# Shaping a nanobody against FliS

The target is the bacterial flagellar protein FliS.

Target sequence: MNNDKIREVYQKIIEVSNQFLIDCNYSSISLLENRDPNIEAIVKDLNMFSAILKKLASDNAENLAMSNRIEYYVMIMRNIALAISEKNEDALTEAIKLLDSLGVVDLHKHGC

Starting nanobody, numbered sequentially along the chain: EVQLVESGGGLVQAGGSLRLSCVASGINILFLTVAWYRQPPGNERDWVATIRFLGTDYADSVKGRFTVSRDNAKNTLYLQMNSLEPEDTATYYCWDALLQIWGQGTLVTVSS

Backbone model:
């Protein structure tokens, strides 16, 4: 019941984030090739869903750990959004490096 | 519901090739770090390969023989396994680094 709601919320976060990255045409890592995504709406939705997820997960340590990982992911998405809005290529590159390293420490071969 | 579903396993002779698939549903794996692990009979899961947005990584034991790739249009991760050895016999799993969920596994048996 609560776990079903938690799953629905993080699925929304991932869906919004993936659509945002697609709309940015991110595969090319060029601000000049990016579409003009509705950054304000995307950031608003991500902040809302992240806050809901954090509240739902607050009393369960396992869910809280997952929600903290998702919150970090949302922070990365906001950094990408800000870099795009400011046309800051260096900030965009740094945010992508954070995305690229997300969860790598948890790989058994490298993070244990 | 979020699922990772592996397929493509089977019986193959040493020196042969197989391609495994991992189809994601309920989550779009575009831009997410996703990995292949394997569990040999009676042993623990070992990391095999990772696909990240900026690159790929391989365990030393499979480097040069295995290739990981992804088809974003099909929301699918692949593991191309060439020059298979009996030591590659295992159940192969895919894994998502953000949600840390596992697929059900697909069995690969390499006969000498």
């Amino acid at each position: 019941m609560n776990n079903d709601k938690i799953r629905e919320v993080y699925q929304k976060i991932i869906e919004v984030s993936n659509q945002f990255l697609i709309d940015c045409n991110y595969s090319s890592i060029s601000l000049l090739e990016n579409r003009d995504p509705n950054i304000e709406a995307i950031v608003k939705d991500l902040n809302m869903f992240s806050a809901i997820l954090k509240k739902l997960a607050s009393d369960n340590a396992e869910n809280l750990a997952m929600s903290n990982r998702i919150e970090y992911y949302v922070m990365i998405m906001r950094n990408i959004a800000l870099a795009i809005s400011e046309k800051n290529e260096d900030a965009l590159t740094e945010a992508i490096k954070l995305l690229d390293s997300l969860g790598v420490v948890d790989l058994h071969k490298h993070g244990c | 519901e979020v699922q990772l579903v592996e397929s493509g396993g089977g019986l193959v002779q040493a020196g042969g090739s197989l391609r495994l698939s991992c189809v994601a549903s309920g989550i779009n794996i575009l831009f997410l770090t996703v990995a292949w692990y394997r569990q040999p009979p009676g042993n623990e899961r070992d990391w095999v390969a990772t696909i990240r947005f900026l690159g790929t990584d391989y365990a030393d034991s499979v480097k040069g023989r295995f290739t990981v790739s992804r088809d974003n249009a099909k929301n699918t991760l692949y593991l191309q396994m060439n020059s298979l050895e009996p030591e590659d016999t295992a159940t192969y799993y895919c894994w998502d680094a953000l949600l840390q969920i596992w697929g059900q596994g697909t069995l690969v048996t390499v006969s000498s």

None of these binders was made or assayed, so every structure and outcome is a computed prediction.

## The CDR1 and CDR3 side chains

Problem 1: What happens when the binder takes F31→W in CDR1 and L98→K in CDR3 together?

Solution: The pair is predicted to destabilize the complex severely, so the starting design remains the reference. Originally, F31 rests against target L21, I22 and Y26, and L98 against target I14, I70 and Y73. The variant cannot be placed reliably. A charge in such greasy surroundings could be costly, but this step cannot separate the swaps.

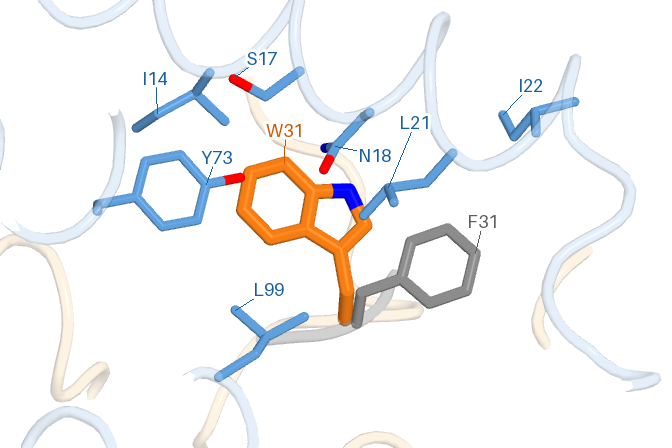
F31→W overlaid on the earlier pose, with the old side chain gray, the new one orange, and target residues including L21 and I22 blue. Only one of the repeated predictions is pictured each time, with dashes for its possible hydrogen bonds; the description keeps to bonds found in a majority of the models.

Problem 2: How does L99→F in the binder's CDR3 fare?

Solution: It is predicted to diminish binding. Leucine touches target Y10, while phenylalanine also reaches I14 and I70. However, binder L98 loses target I14 and binder L30 loses target I22, suggesting that the ring gains ground at other residues' expense.

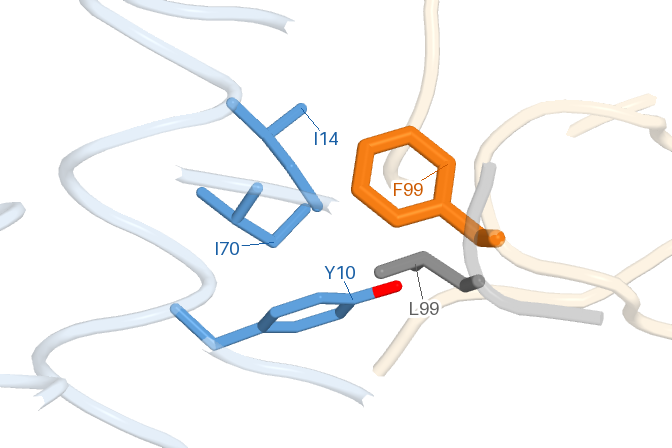
L99→F beside target Y10, I14 and I70.

Problem 3: What about the same swap next door, L98→F?

Solution: The calculation strongly disfavors it. The ring keeps the backbone hydrogen bond to target R69 and adds packing against Y10, R69 and L102, but both it and binder I27 lose target I14. A longer contact list need not mean a better fit.

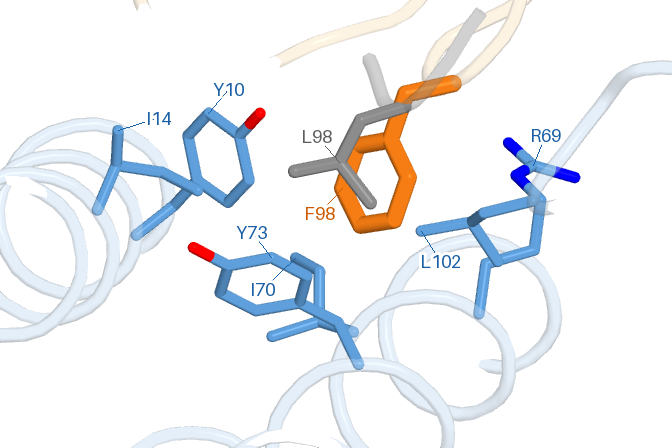
L98→F among target Y10, R69, I70, Y73 and L102.

## The CDR2 tip

Problem 4: What does L54→R do in the binder's CDR2?

Solution: It is predicted to boost binding and becomes the reference. Arginine retains leucine's contact with target I96 and its backbone hydrogen bond to D100, though it stops packing against D100. A positive charge near that aspartate may help, but no new salt bridge appears, so the contacts leave the gain unexplained.

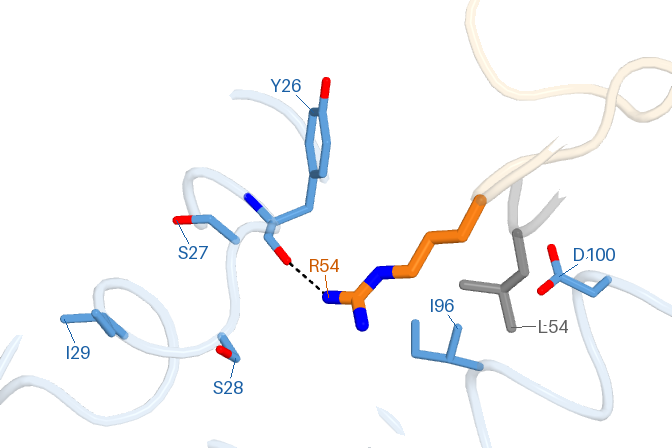
L54→R near target Y26, I96 and D100.

## The surfaces around target Y26 and Y73

Problem 5: What follows from shrinking the binder's CDR1 aromatic with F31→V?

Solution: A much weaker binder is expected. In the reference, F31 spans target N18, L21, I22 and Y26; with valine, no dependable binding arrangement emerges. The short, branched side chain probably cannot cover this patch.

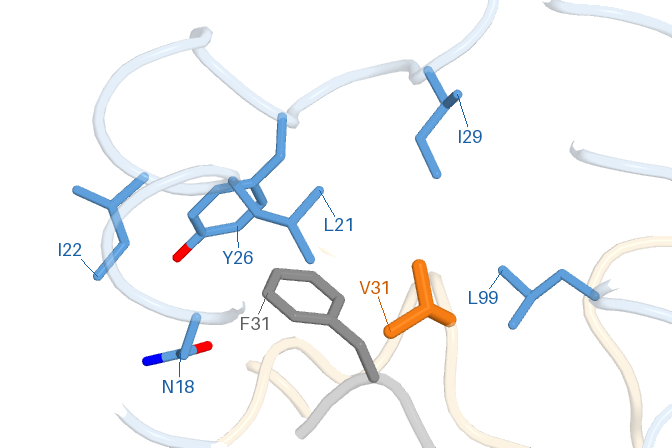
F31→V with target N18, L21, I22 and Y26.

Problem 6: And from enlarging it with F31→W alone?

Solution: This is predicted to diminish binding sharply. Tryptophan keeps target L21 and reaches I29 but gives up N18, I22 and Y26. Binder V2 and G26 also lose their hold on target R7, Y10 and Q11, as though the larger ring shifts the nanobody.

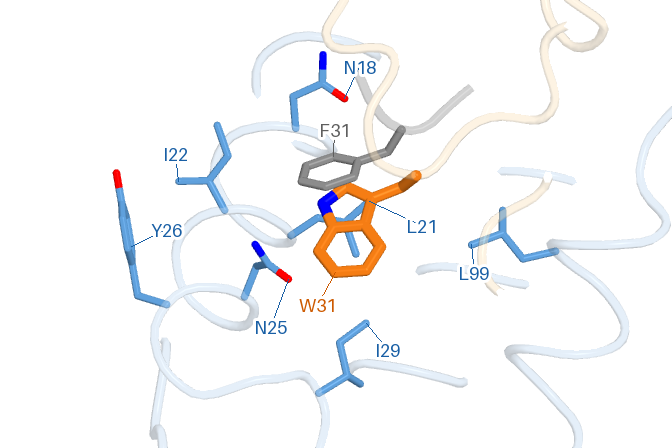
F31→W with target L21, I22, Y26 and I29.

Problem 7: How does adding a hydroxyl in CDR2, with F53→Y, affect the binder?

Solution: The swap is predicted to destabilize the complex. The ring still meets target I96 and L99, but loses Y26 and the backbone hydrogen bond to D100. The salt bridge from binder R52 to target D100 also disappears, so the hydroxyl may disturb how the loop sits.

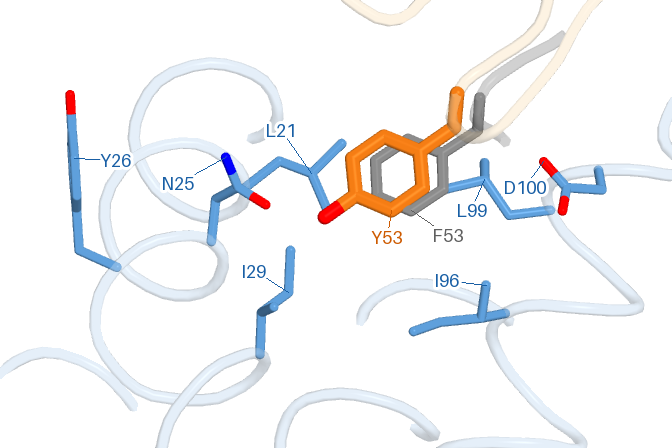
F53→Y near target Y26, I96, L99 and D100.

Problem 8: What does a flexible side chain, L98→M, do in CDR3?

Solution: Predicted binding is about the same, and the reference keeps leucine. Methionine trades target I14 for packing against Y10, R69 and L102, just as phenylalanine did. Losing I14 therefore cannot alone explain step 3; a flexible chain may simply fit where a rigid ring strains.

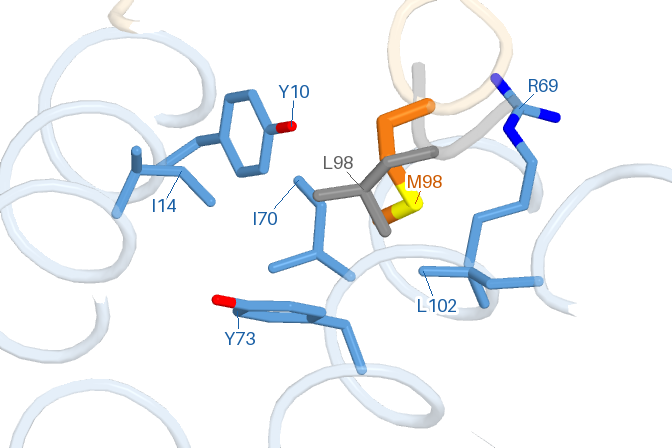
L98→M among target Y10, I14, R69, I70 and Y73.

Problem 9: Back in CDR1, what is the effect of F31→Y?

Solution: The calculation disfavors it. Tyrosine holds on to target N18, L21 and I22 but lets go of Y26. Together with valine and tryptophan, this suggests that the patch suits phenylalanine's size and nonpolar ring.

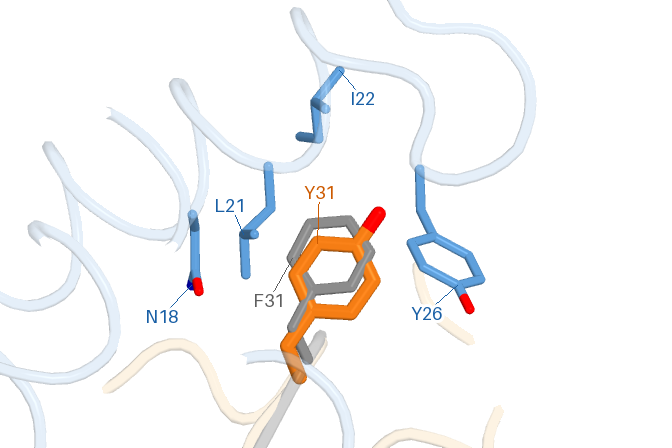
F31→Y beside target N18, L21, I22 and Y26.

## The stretch from target D100 to D106

Problem 10: How does the binder respond to T33→K in CDR1 plus R52→Q in CDR2?

Solution: It is expected to be a far weaker binder. T33 only grazes target L99 and D100, whereas lysine hydrogen-bonds to the D100 backbone. Glutamine still touches D100 but, being neutral, loses arginine's salt bridge. That loss is a plausible cause, though either swap could be responsible.

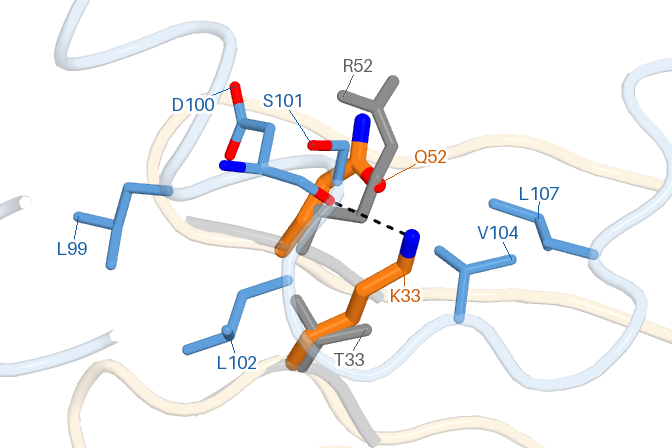
T33→K and R52→Q near target L99, D100 and V104.

Problem 11: What does the single swap T33→I do?

Solution: It is predicted to destabilize the complex greatly. Isoleucine presses against target L102, while binder V2 loses target R7. These modest changes do not explain so large a penalty; perhaps the spot needs threonine's smaller size or its hydroxyl.

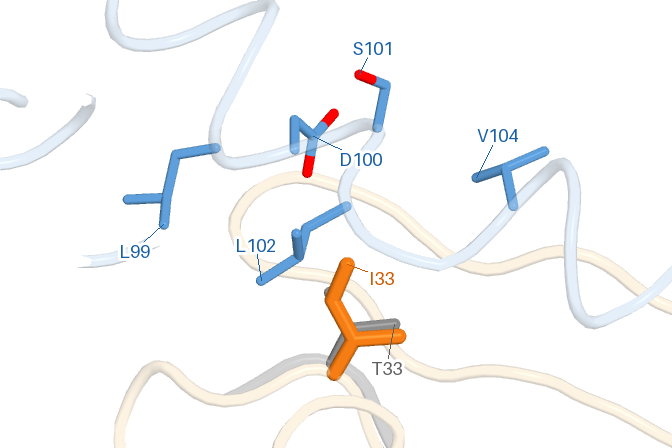
T33→I near target L99, D100 and L102.

Problem 12: What comes of combining L30→I in CDR1 with A97→W in CDR3?

Solution: The pair is predicted to stabilize the complex, and both swaps join R54 in the reference. Binder residue 30 moves from target I22 to N18. Where alanine touched only target G103, W97 also lies against R69 and L102, hydrogen-bonds to D106 and makes a backbone hydrogen bond to R69. Binder L98 gains packing against R69 too. Tryptophan appears to fill available space, although neither swap was tried alone.

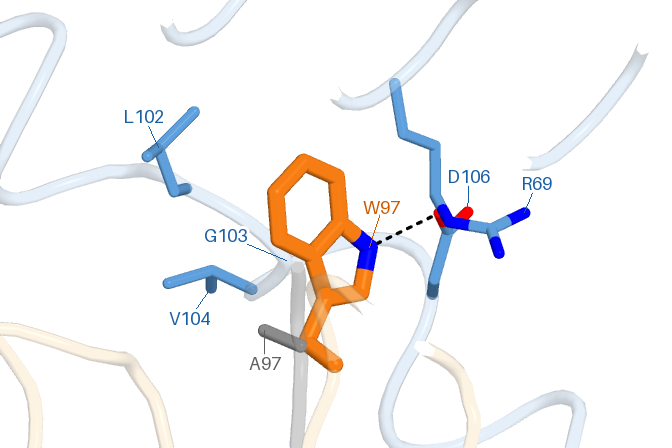
A97→W with target R69, L102, G103 and D106.

## Across the three binding loops

Problem 13: With W97 beside it, how does the binder's L98→Y fare?

Solution: It is heavily disfavored by the calculation. Tyrosine keeps target Y73 and reaches Y10 and L102, but surrenders packing against I14, R69 and I70. Binder V2 and L32 lose contacts as well. As in step 3, an aromatic ring seems ill-shaped for this site.

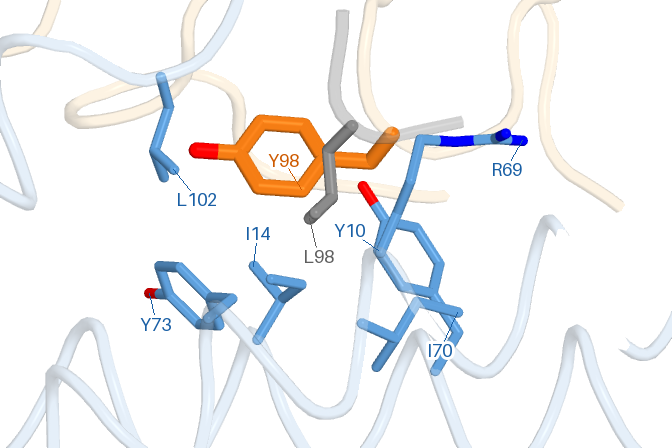
L98→Y among target Y10, I14, I70, Y73 and L102.

Problem 14: What happens when F53→L removes the ring in CDR2?

Solution: The calculation is essentially indifferent, so F53 stays. Leucine loses target I96 but keeps Y26, L99 and D100, including the backbone hydrogen bond. Nonpolar bulk apparently matters more here than aromaticity.

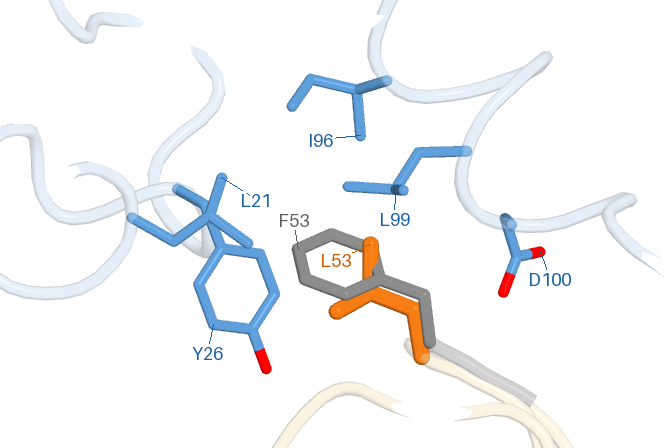
F53→L near target Y26, I96, L99 and D100.

Problem 15: What does N28→S change in the binder's CDR1?

Solution: Predicted binding holds steady, and the reference keeps N28. Asparagine makes a backbone hydrogen bond to target N18, and serine hydrogen-bonds to the same residue, although binder I30 loses touch with it. One polar link seems to replace another.

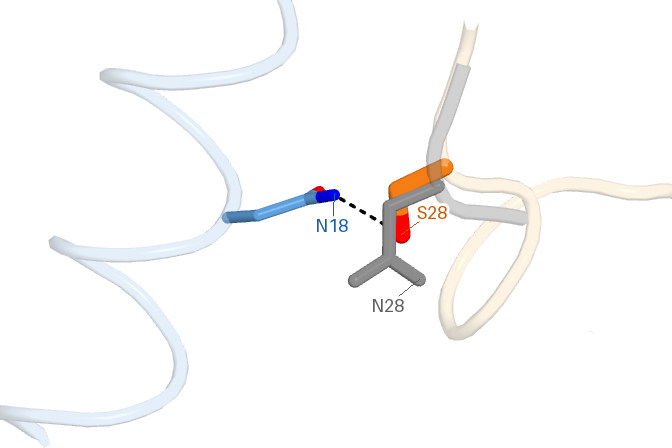
N28→S beside target N18.

Problem 16: How does placing a charge in CDR2 with F53→R play out?

Solution: A weaker binder is expected. R53 hydrogen-bonds to target Y26 and forms a salt bridge with D100, but loses I96 and the backbone hydrogen bond. Meanwhile binder R52 loses its own bridge to D100, suggesting that the arginines compete for one partner.

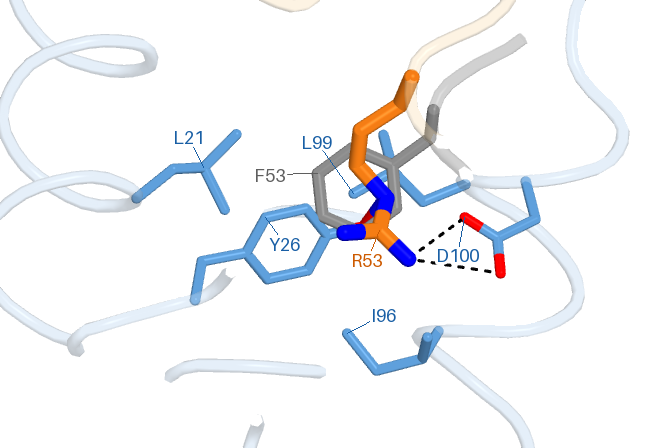
F53→R near target Y26, I96, L99 and D100.

Problem 17: What does the binder swap L99→F do in the current reference?

Solution: Again it is predicted to diminish binding. Phenylalanine keeps leucine's contacts with target Y10 and M66 and adds I70, but binder L98 loses target Y73 and binder V2 loses target R7. In both settings, the ring seems to unsettle its neighbor L98.

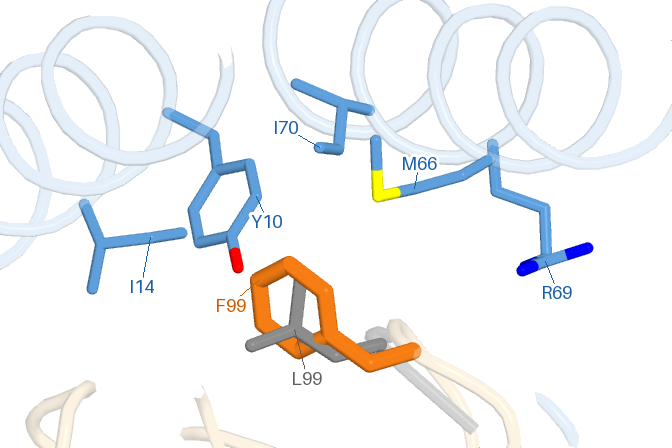
L99→F beside target Y10, M66 and I70.

## What FliS wants from a binder

The best design carries L30→I, L54→R and A97→W, and is predicted to bind far better than the starting nanobody.

Final sequence: EVQLVESGGGLVQAGGSLRLSCVASGINIIFLTVAWYRQPPGNERDWVATIRFRGTDYADSVKGRFTVSRDNAKNTLYLQMNSLEPEDTATYYCWDWLLQIWGQGTLVTVSS

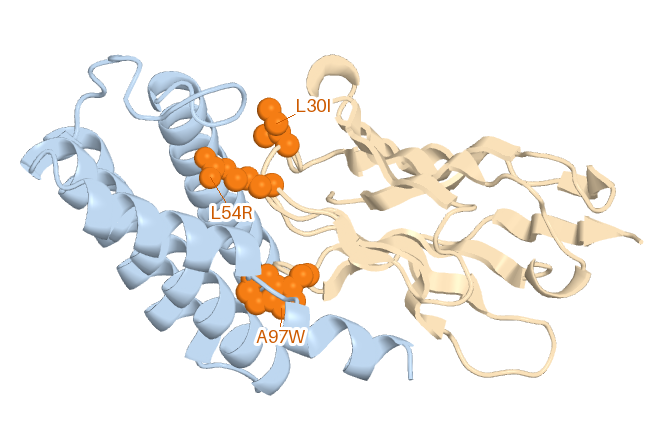
The final complex, with FliS pale blue, the binder pale orange and the changed side chains as orange spheres.

In the binder's CDR1, the predictions favor phenylalanine at 31, against target N18, L21 and I22, over valine, tyrosine or tryptophan. They also favor keeping the small, polar T33, which hydrogen-bonds to the target L102 backbone in the final model. Position 28 accepts asparagine or serine.

In CDR2, they favor arginine at 54 and a nonpolar phenylalanine or leucine at 53, with R52 bridging to target D100. Every variant seen to break that bridge is disfavored.

In CDR3, they favor tryptophan at 97, tested only alongside I30, reaching target R69 and D106. Binder position 98 suits leucine or methionine against target I70 and Y73, and position 99 suits leucine against target Y10. The calculations argue against aromatic rings at 98 and 99, even when those rings touch more of the target.